User: A leucine on one of the target's helices sits right against the starting nanobody's CDR2 loop. The target is a RelE/StbE family addiction module toxin from Methylopila, possibly just one domain of it.

Target sequence: MIVRYTARARDHLRAIGDHIGQDDPIAAGRVLDRIGQAVSRLEAFPLSGRRGRRRGSYELLVPRLPYIVVYRMREDYVDILGVFHAARHPSTRTKP

Starting nanobody, numbered sequentially: QVQLQESGGGLVQAGGSLRLSCAASGGTVSTFNVGWFRQAPGKEREFVAASIVRIGISYYADSVRGRFTISRDNAKNTVYLEMNSLKPEDTAVYYCAALGDPRSYDFGEGEIDFWGQGTQVTVSS

Computed backbone of the complex, before any changes:
Amino acid sequence: MIVRYTARARDHLRAIGDHIGQDDPIAAGRVLDRIGQAVSRLEAFPLSGRRGRRRGSYELLVPRLPYIVVYRMREDYVDILGVFHAARHPSTRTKP
Amino acid sequence: QVQLQESGGGLVQAGGSLRLSCAASGGTVSTFNVGWFRQAPGKEREFVAASIVRIGISYYADSVRGRFTISRDNAKNTVYLEMNSLKPEDTAVYYCAALGDPRSYDFGEGEIDFWGQGTQVTVSS
């Protein structure tokens, strides 16, 4: 499957890079590339995320980082809908 | 044996614009994470901008955000830094930097594999 970043997802990633990069541009680059590596695995393993809150969406935890990738599968595409900090995402705040 | 060659530096009036080029040889710029750094007289070299190829985004130091733009021309194997609304504080030697492993993202100075020679930018009042 082919991964596509929506404009919203790219904006989320720019904001992450800008926020971290204010104090640590090296860490910003590392975080962005780690997220990119996690997303690229969805090309081969699109069902490796868990089901998301919205119907038809999925959530991928980025290994060893506090980020969640929200995505949706189409026929030949995995659409990256957004990237969120895990502490601020409802699926990770208070587990019942 | 990747080699980076900067060009396009010079003297410019405050408020002006300049475009720096970083031409690569011995490697393909479309697979590198590439950054720009600068060093003003008597100061430590500082991060300016980086382009992360895997996700196709760029990020910037606060001091240049909104004024500088990093871009790529893969056909010319070249990375650019477009500098607008230049200030005297932007006066520095500007360096292009690349990571030799296409999966590397660590722009710590000890981790950078290839540096350009630097190009002088001088912004007069």
């Amino acid at each position: 499957m082919i991964v596509r970043y929506t404009a919203r997802a790219r904006d989320h990633l720019r904001a992450i890079g800008d926020h971290i990069g204010q104090d640590d541009p090296i860490a910003a680059g590392r975080v962005l590339d780690r997220i990119g590596q996690a997303v690229s695995r969805l090309e081969a393993f699109p069902l490796s995320g868990r089901r998301g809150r919205r119907r038809g969406s999925y959530e991928l935890l980025v290994p060893r980082l506090p980020y969640i990738v929200v995505y949706r599968m189409r026929e030949d595409y995995v659409d990256i809908l957004g990237v969120f900090h895990a502490a601020r995402h409802p699926s990770t705040r208070t587990k019942p | 044996q990747v080699q980076l060659q900067e060009s396009g530096g010079g003297l410019v009036q405050a408020g002006g614009s300049l475009r720096l080029s970083c031409a690569a040889s011995g490697g393909t710029v479309s697979t590198f994470n590439v950054g720009w750094f600068r060093q003003a007289p008597g100061k430590e070299r500082e991060f300016v901008a980086a382009s992360i190829v895997r996700i196709g985004i760029s990020y910037y130091a606060d001091s240049v955000r909104g004024r500088f733009t990093i871009s790529r021309d893969n056909a010319k194997n070249t990375v650019y830094l477009e500098m607008n609304s230049l200030k005297p504080e932007d006066t520095a030697v500007y360096y292009c930097a690349a990571l030799g492993d296409p999966r590397s993202y660590d722009f710590g100075e000890g981790e950078i594999d290839f540096w350009g020679q630097g190009t002088q930018v001088t912004v007069s009042s």

How do they meet?

Advisor: That leucine, target Leu32, touches binder Ile55, Ile57 and Tyr59. CDR3 reaches target Arg30 and Asp33, while the framework meets Asp18, Gln22 and Pro25. All structures and binding outcomes here are computed, with no measurements behind them. Each candidate carries a binder swap and is compared with the reference, the best design so far.

User: Is Leu99Lys, in CDR3, predicted to strengthen or weaken binding?

Advisor: Predicted to weaken it. Leu99 has no steady target contact, yet with lysine the complex cannot be placed reliably. Contacts don't explain this; the leucine may support the loop.

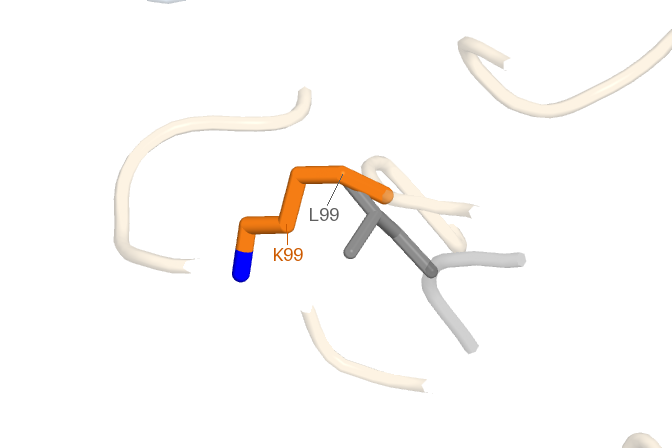
Leu99Lys, with no target residue close enough to draw; close-ups show old side chains gray, new ones orange and target residues blue. Here and below, any dashes link polar atoms that lie close in one sampled model; the text goes by what most predictions agree on, which may be fewer bonds.

User: Does Tyr59Ser, in CDR2, strengthen the hold?

Advisor: No, predicted binding gets weaker. Tyr59 lies against target Pro25, Ala28, Gly29 and Leu32 and hydrogen-bonds to Gly29's backbone. Serine, probably too small to cover that patch, leaves the pose uncertain.

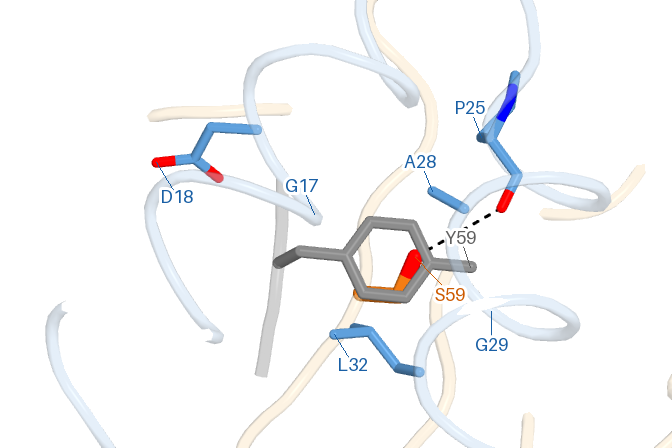
Tyr59Ser beside target Pro25, Ala28, Gly29 and Leu32.

User: Is Tyr59Glu a gain, a loss or neutral?

Advisor: A large predicted loss. No dependable pose emerges, plausibly because a charged side chain suits the ring's nonpolar patch poorly.

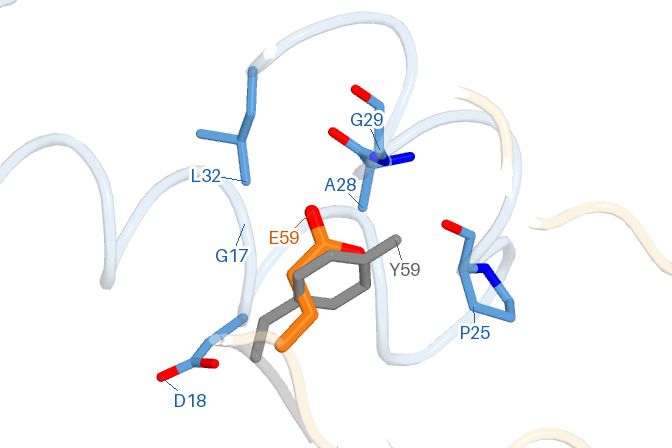
Tyr59Glu laid onto the earlier pose, near target Ala28, Gly29 and Leu32.

User: Would Ser58Tyr, next door, tighten the grip?

Advisor: No, the modelled grip weakens. Either side chain only grazes target Arg14, so the added bulk gains nothing, and binder Tyr59 loses contact with target Pro25.

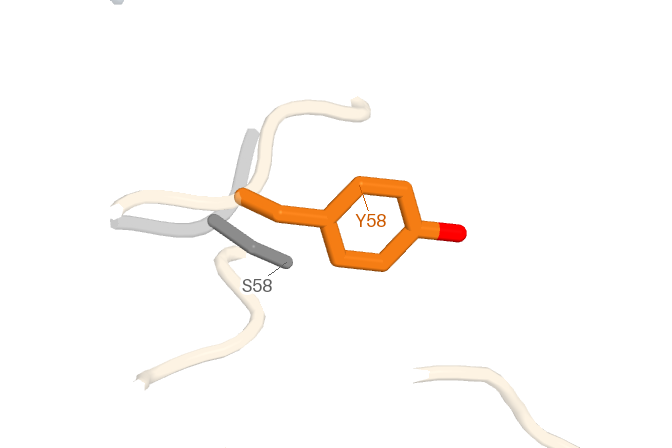
Ser58Tyr, with no target residue within drawing range.

User: Which way does affinity move with Tyr59Pro?

Advisor: Sharply downward in the prediction, with no trustworthy pose. Proline gives up the aromatic face that covers target Gly29 and Leu32, and may also distort the binder's backbone.

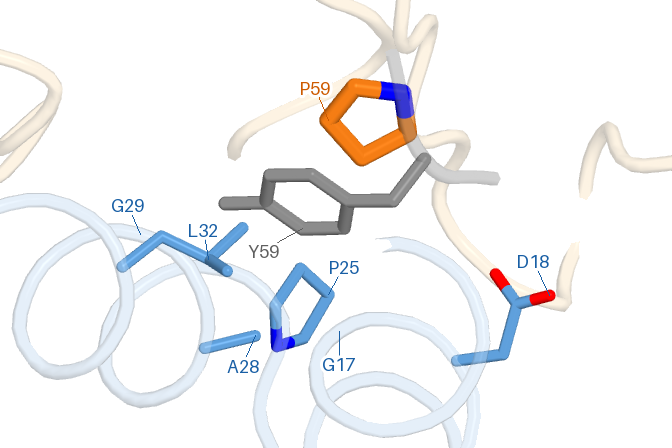
Tyr59Pro near target Pro25, Ala28, Gly29 and Leu32.

User: What is the expected effect of Ser104Arg, in CDR3?

Advisor: Expected to enhance binding, so this candidate becomes the reference. Serine has no steady contact, whereas the long, positive arginine forms a salt bridge with target Asp33. Binder Arg54 also gains a hydrogen bond to target Ser40, though Tyr59 slips off Pro25.

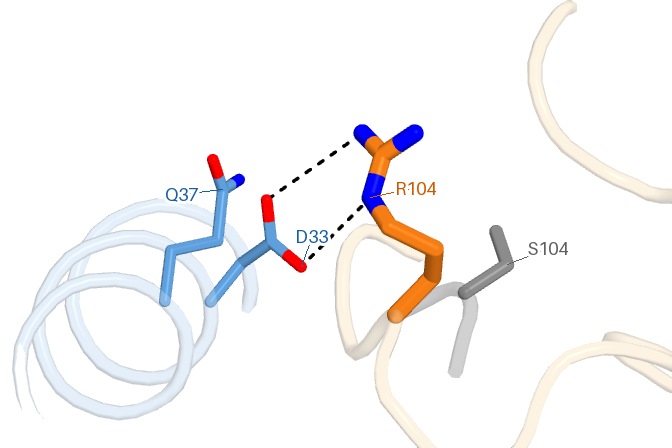
Ser104Arg by target Asp33 and Gln37, with the old binder laid onto the new pose.

User: Is Arg54Gly, in CDR2, predicted to help or hurt?

Advisor: Predicted to hurt. Arginine's bond to target Ser40 and salt bridge with Glu43 both go, leaving glycine just brushing Tyr5. Binder Tyr59 also loses target Ala28.

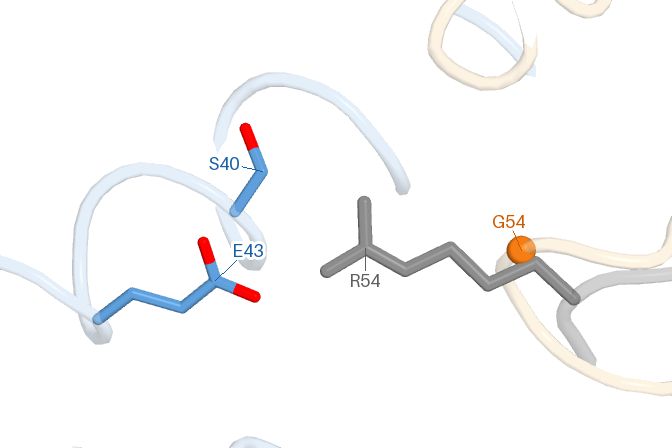
Arg54Gly with target Ser40 and Glu43.

User: Does Tyr105Asn, in CDR3, strengthen the hold?

Advisor: Yes, predicted binding strengthens, and the swap joins Arg104 in the reference. Tyrosine rests on target Leu32, Asp33 and Gly36, with a backbone hydrogen bond to Asp33; asparagine keeps no steady contact. But the pose shifts: binder Ile52 reaches target Gly29 and Asp33, and Arg54 trades Ser40 and Glu43 for Asp33. Removing the ring may let the binder settle better.

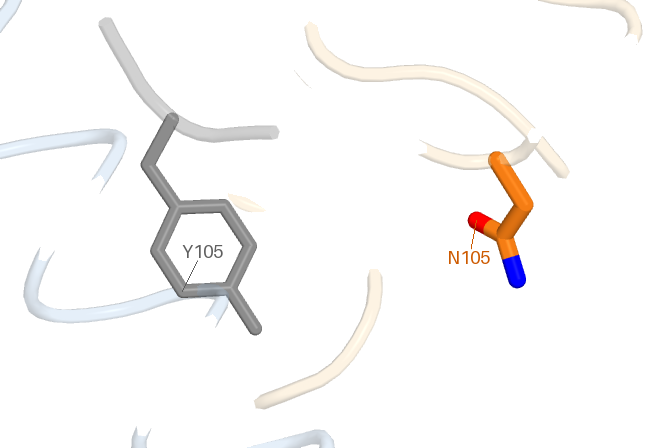
Tyr105Asn, with the old binder laid onto the new pose and no target residue near enough to draw.

User: Gain, loss or neutral for Ile112Trp, also in CDR3?

Advisor: A predicted loss. Both residues touch target Ile26, but with tryptophan, binder Phe107 loses Ile26 and Gly29, perhaps crowded out. Binder Ile55 gains contacts and Ile57 exchanges partners, evidently without compensating.

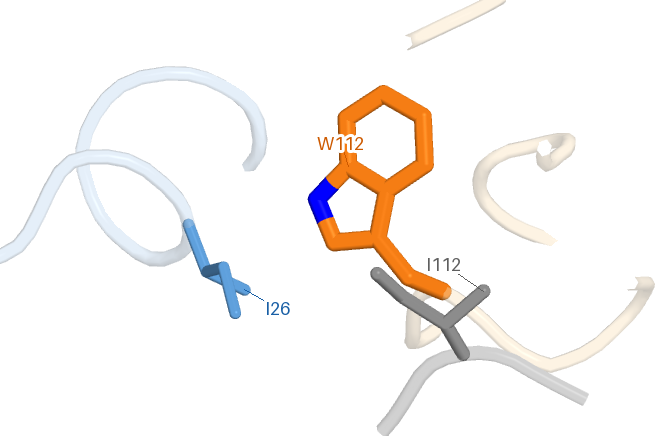
Ile112Trp at target Ile26, with the old binder laid onto the new pose.

User: Would Ile52Leu, in CDR2, tighten the grip?

Advisor: Yes, the computed grip tightens, and Leu52 is carried forward. Isoleucine touches target Gly29, Leu32 and Asp33; leucine touches only Leu32. The pose shifts again, returning binder Arg54 from Asp33 to Glu43 and bringing Phe47 onto target Ile26 and Ile55 onto Tyr5. Branching farther from the backbone may permit a better overall fit.

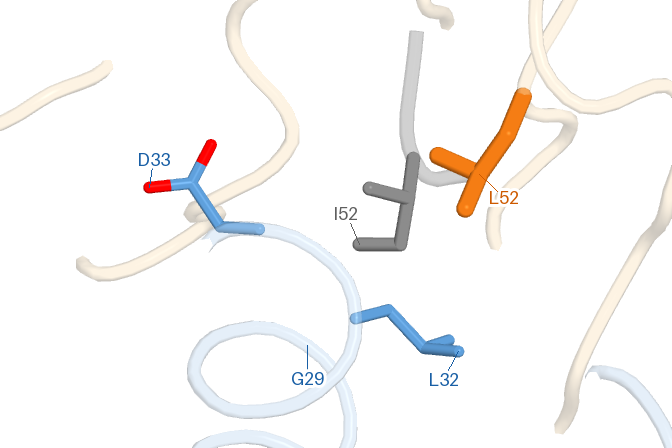
Ile52Leu beside target Gly29, Leu32 and Asp33.

User: Where does affinity go with Tyr59Asn?

Advisor: Predicted affinity falls steeply. The ring's packing on target Ala28, Gly29 and Leu32 gives way to glancing contacts, suggesting asparagine is too small and polar here.

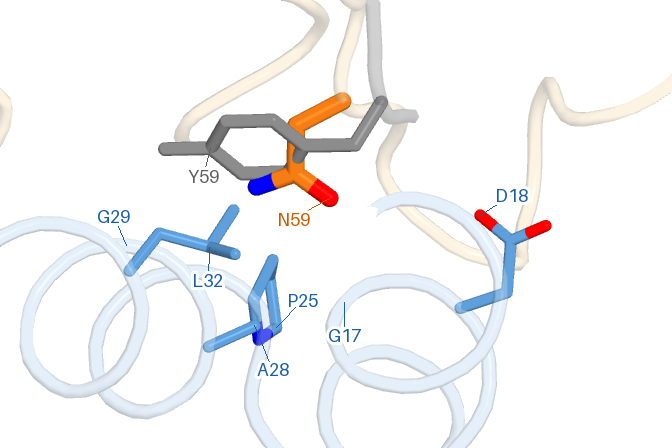
Tyr59Asn near target Pro25, Ala28, Gly29 and Leu32.

User: What should I expect from Asp106Ile, in CDR3?

Advisor: Much weaker predicted binding. Aspartate forms a salt bridge with target Arg30, despite lying near the like-charged Asp33. Isoleucine cannot, and merely skims Asp33 and Gln37. The binder shifts, and its Arg54 and Arg103 both lose target Glu43.

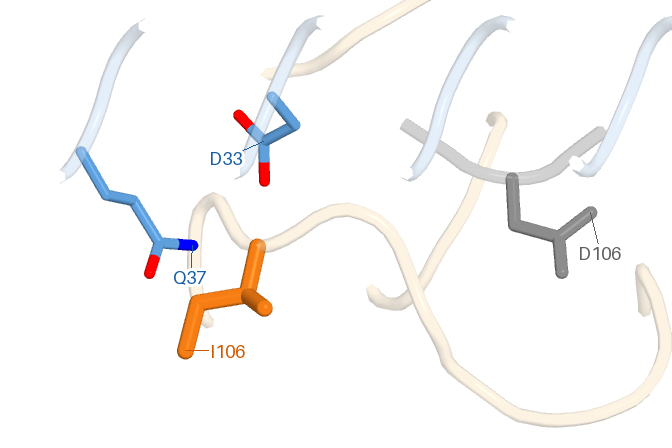
Asp106Ile near target Asp33 and Gln37, with the old binder laid onto the new pose.

User: Is Gly56Glu, in CDR2, predicted to strengthen or weaken binding?

Advisor: Predicted to weaken it greatly. Glycine hardly reaches target Arg10 and Arg14, while glutamate makes a salt bridge with Arg10, and binder Arg54 and Asn105 gain hydrogen bonds. These contacts don't account for the drop.

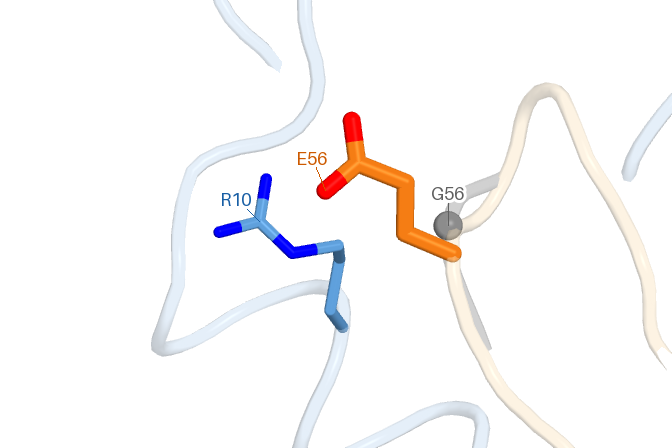
Gly56Glu with target Arg10.

User: Does Asn105Ile improve the hold?

Advisor: No, modelled binding gets far weaker. In the current reference, Asn105 touches target Asp33 and bonds to it through the backbone. Isoleucine keeps that and adds Leu32, but binder Arg103 loses its salt bridge with target Glu43. Branched bulk may disturb the loop.

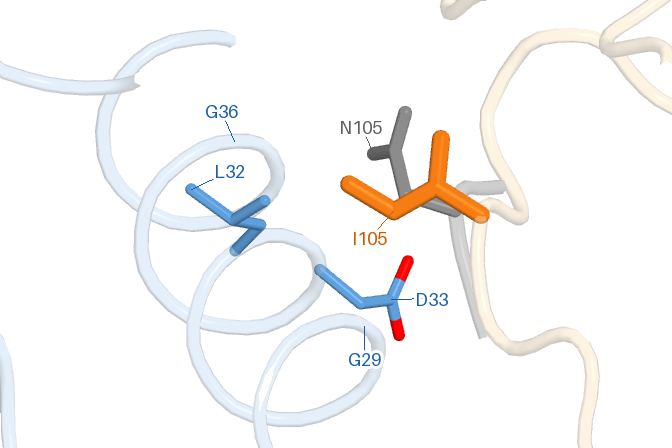
Asn105Ile among target Gly29, Leu32, Asp33 and Gly36.

User: How would you label Tyr59Phe?

Advisor: Predicted neutral, so the reference keeps tyrosine. Phenylalanine covers the same target Ala28, Gly29 and Leu32, implying that the ring matters here and the hydroxyl is dispensable.

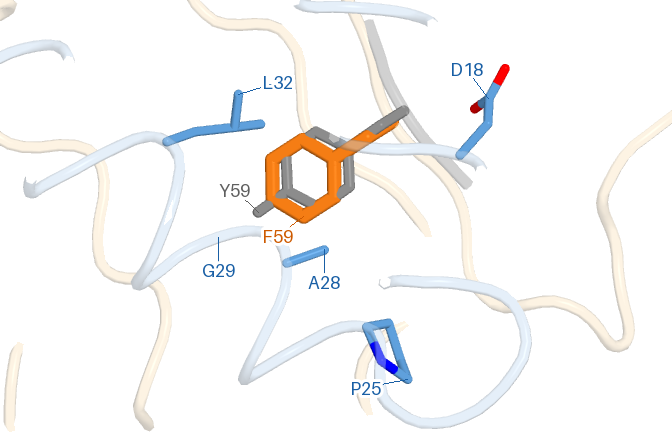
Tyr59Phe beside target Ala28, Gly29 and Leu32.

User: Would Ile57Asp, in CDR2, firm up the grip?

Advisor: No, the predicted grip is far weaker. Ile57 nestles among target Arg10, Leu13, Arg14 and Leu32, and with aspartate no convincing pose remains. Despite the nearby arginines, this pocket seems to need nonpolar packing.

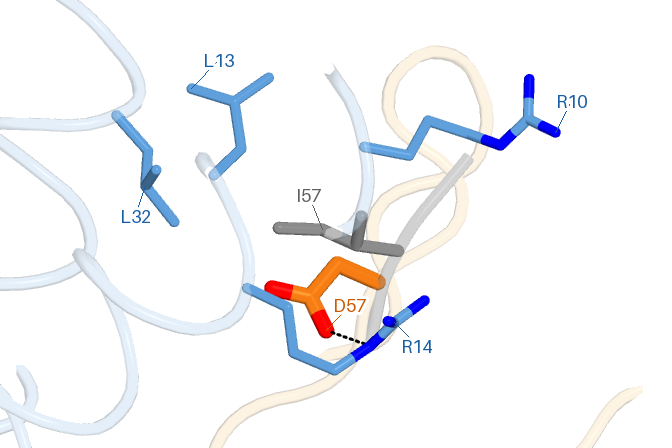
Ile57Asp among target Arg10, Leu13, Arg14 and Leu32.

User: Which direction does affinity take with Asp106Leu?

Advisor: Far downward, as computed. Like isoleucine, leucine forfeits the salt bridge with target Arg30, the pose shifts, and binder Arg54 leaves target Glu43. Two differently shaped hydrophobes faring alike points to the missing charge.

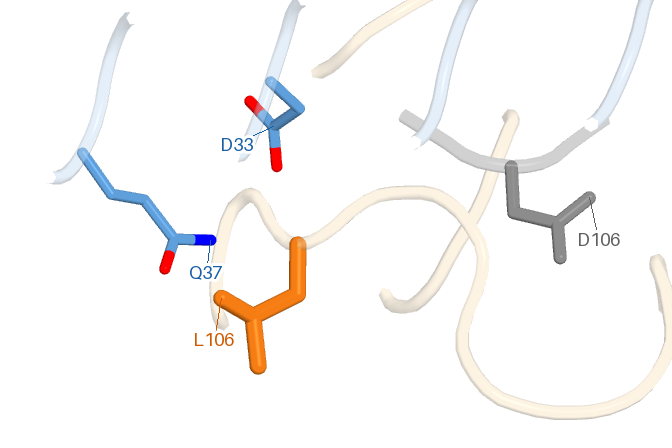
Asp106Leu near target Asp33 and Gln37, with the old binder laid onto the new pose.

User: And the expected effect of Gly56Lys?

Advisor: Expected to diminish binding greatly. Lysine only brushes target Arg10, and binder Asn105 gains contact with Leu32, which explains little. Since both charges fare badly, the loop may need glycine's small size or backbone freedom.

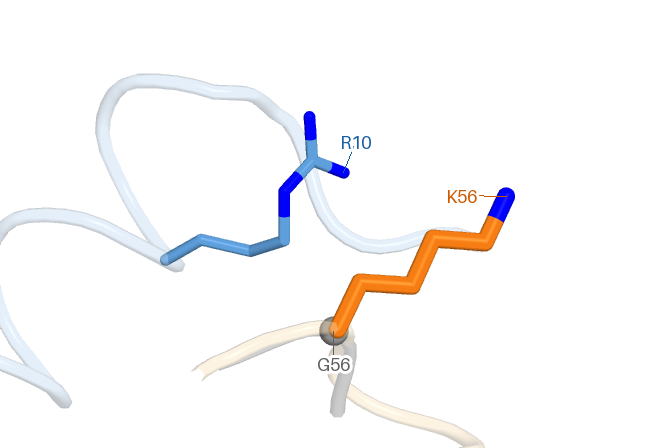
Gly56Lys with target Arg10.

User: Is Asn105His predicted to strengthen or weaken binding?

Advisor: Predicted to weaken it. Histidine keeps asparagine's contacts, adds a hydrogen bond to target Asp33 and touches Leu32, so the contacts offer no clear cause. Tyrosine, isoleucine and histidine all reach Leu32 and all trail asparagine, suggesting extra bulk is unwelcome.

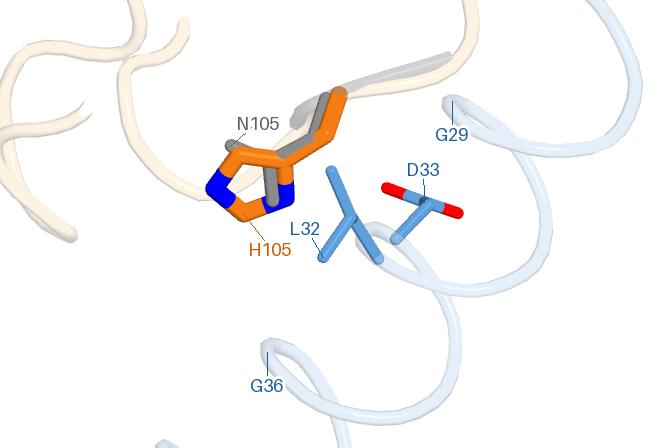
Asn105His among target Gly29, Leu32, Asp33 and Gly36.

User: Which design comes out best overall?

Advisor: The one combining Ser104Arg, Tyr105Asn and Ile52Leu. Its predicted binding is far better than the starting design's, and its interface is modelled with confidence.

Final sequence: QVQLQESGGGLVQAGGSLRLSCAASGGTVSTFNVGWFRQAPGKEREFVAASLVRIGISYYADSVRGRFTISRDNAKNTVYLEMNSLKPEDTAVYYCAALGDPRRNDFGEGEIDFWGQGTQVTVSS

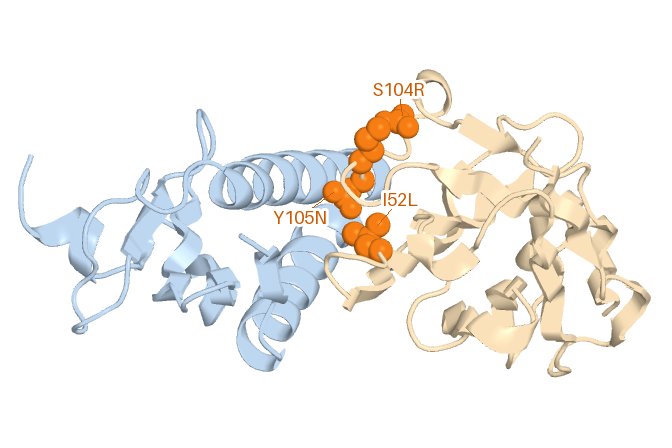
The final complex, target pale blue and binder pale orange, with side chains that differ from the start as orange spheres.

User: So what does this target want from a binder?

Advisor: The predictions favor a nonpolar core around target Leu32: an aromatic ring at binder position 59, isoleucine at 57 and leucine at 52. Around it, binder Ile55 covers target Tyr5 and Leu13, and Phe47 covers Pro25 and Ile26.

At the rim they favor complementary charges: binder Asp106 against target Arg30, and Arg54 against Glu43. Binder Arg103 also pairs with Glu43, and Arg65 with target Asp18, though neither is swapped. Arginine is preferred to serine at 104, although its bridge to Asp33 does not persist in the final model.

They also favor keeping binder Gly56 and Leu99, with a compact, polar asparagine at 105. Avoid small or charged replacements at 59, aspartate at 57, hydrophobes at 106 and added bulk at 56, 58, 105 or 112, even when it makes a new contact.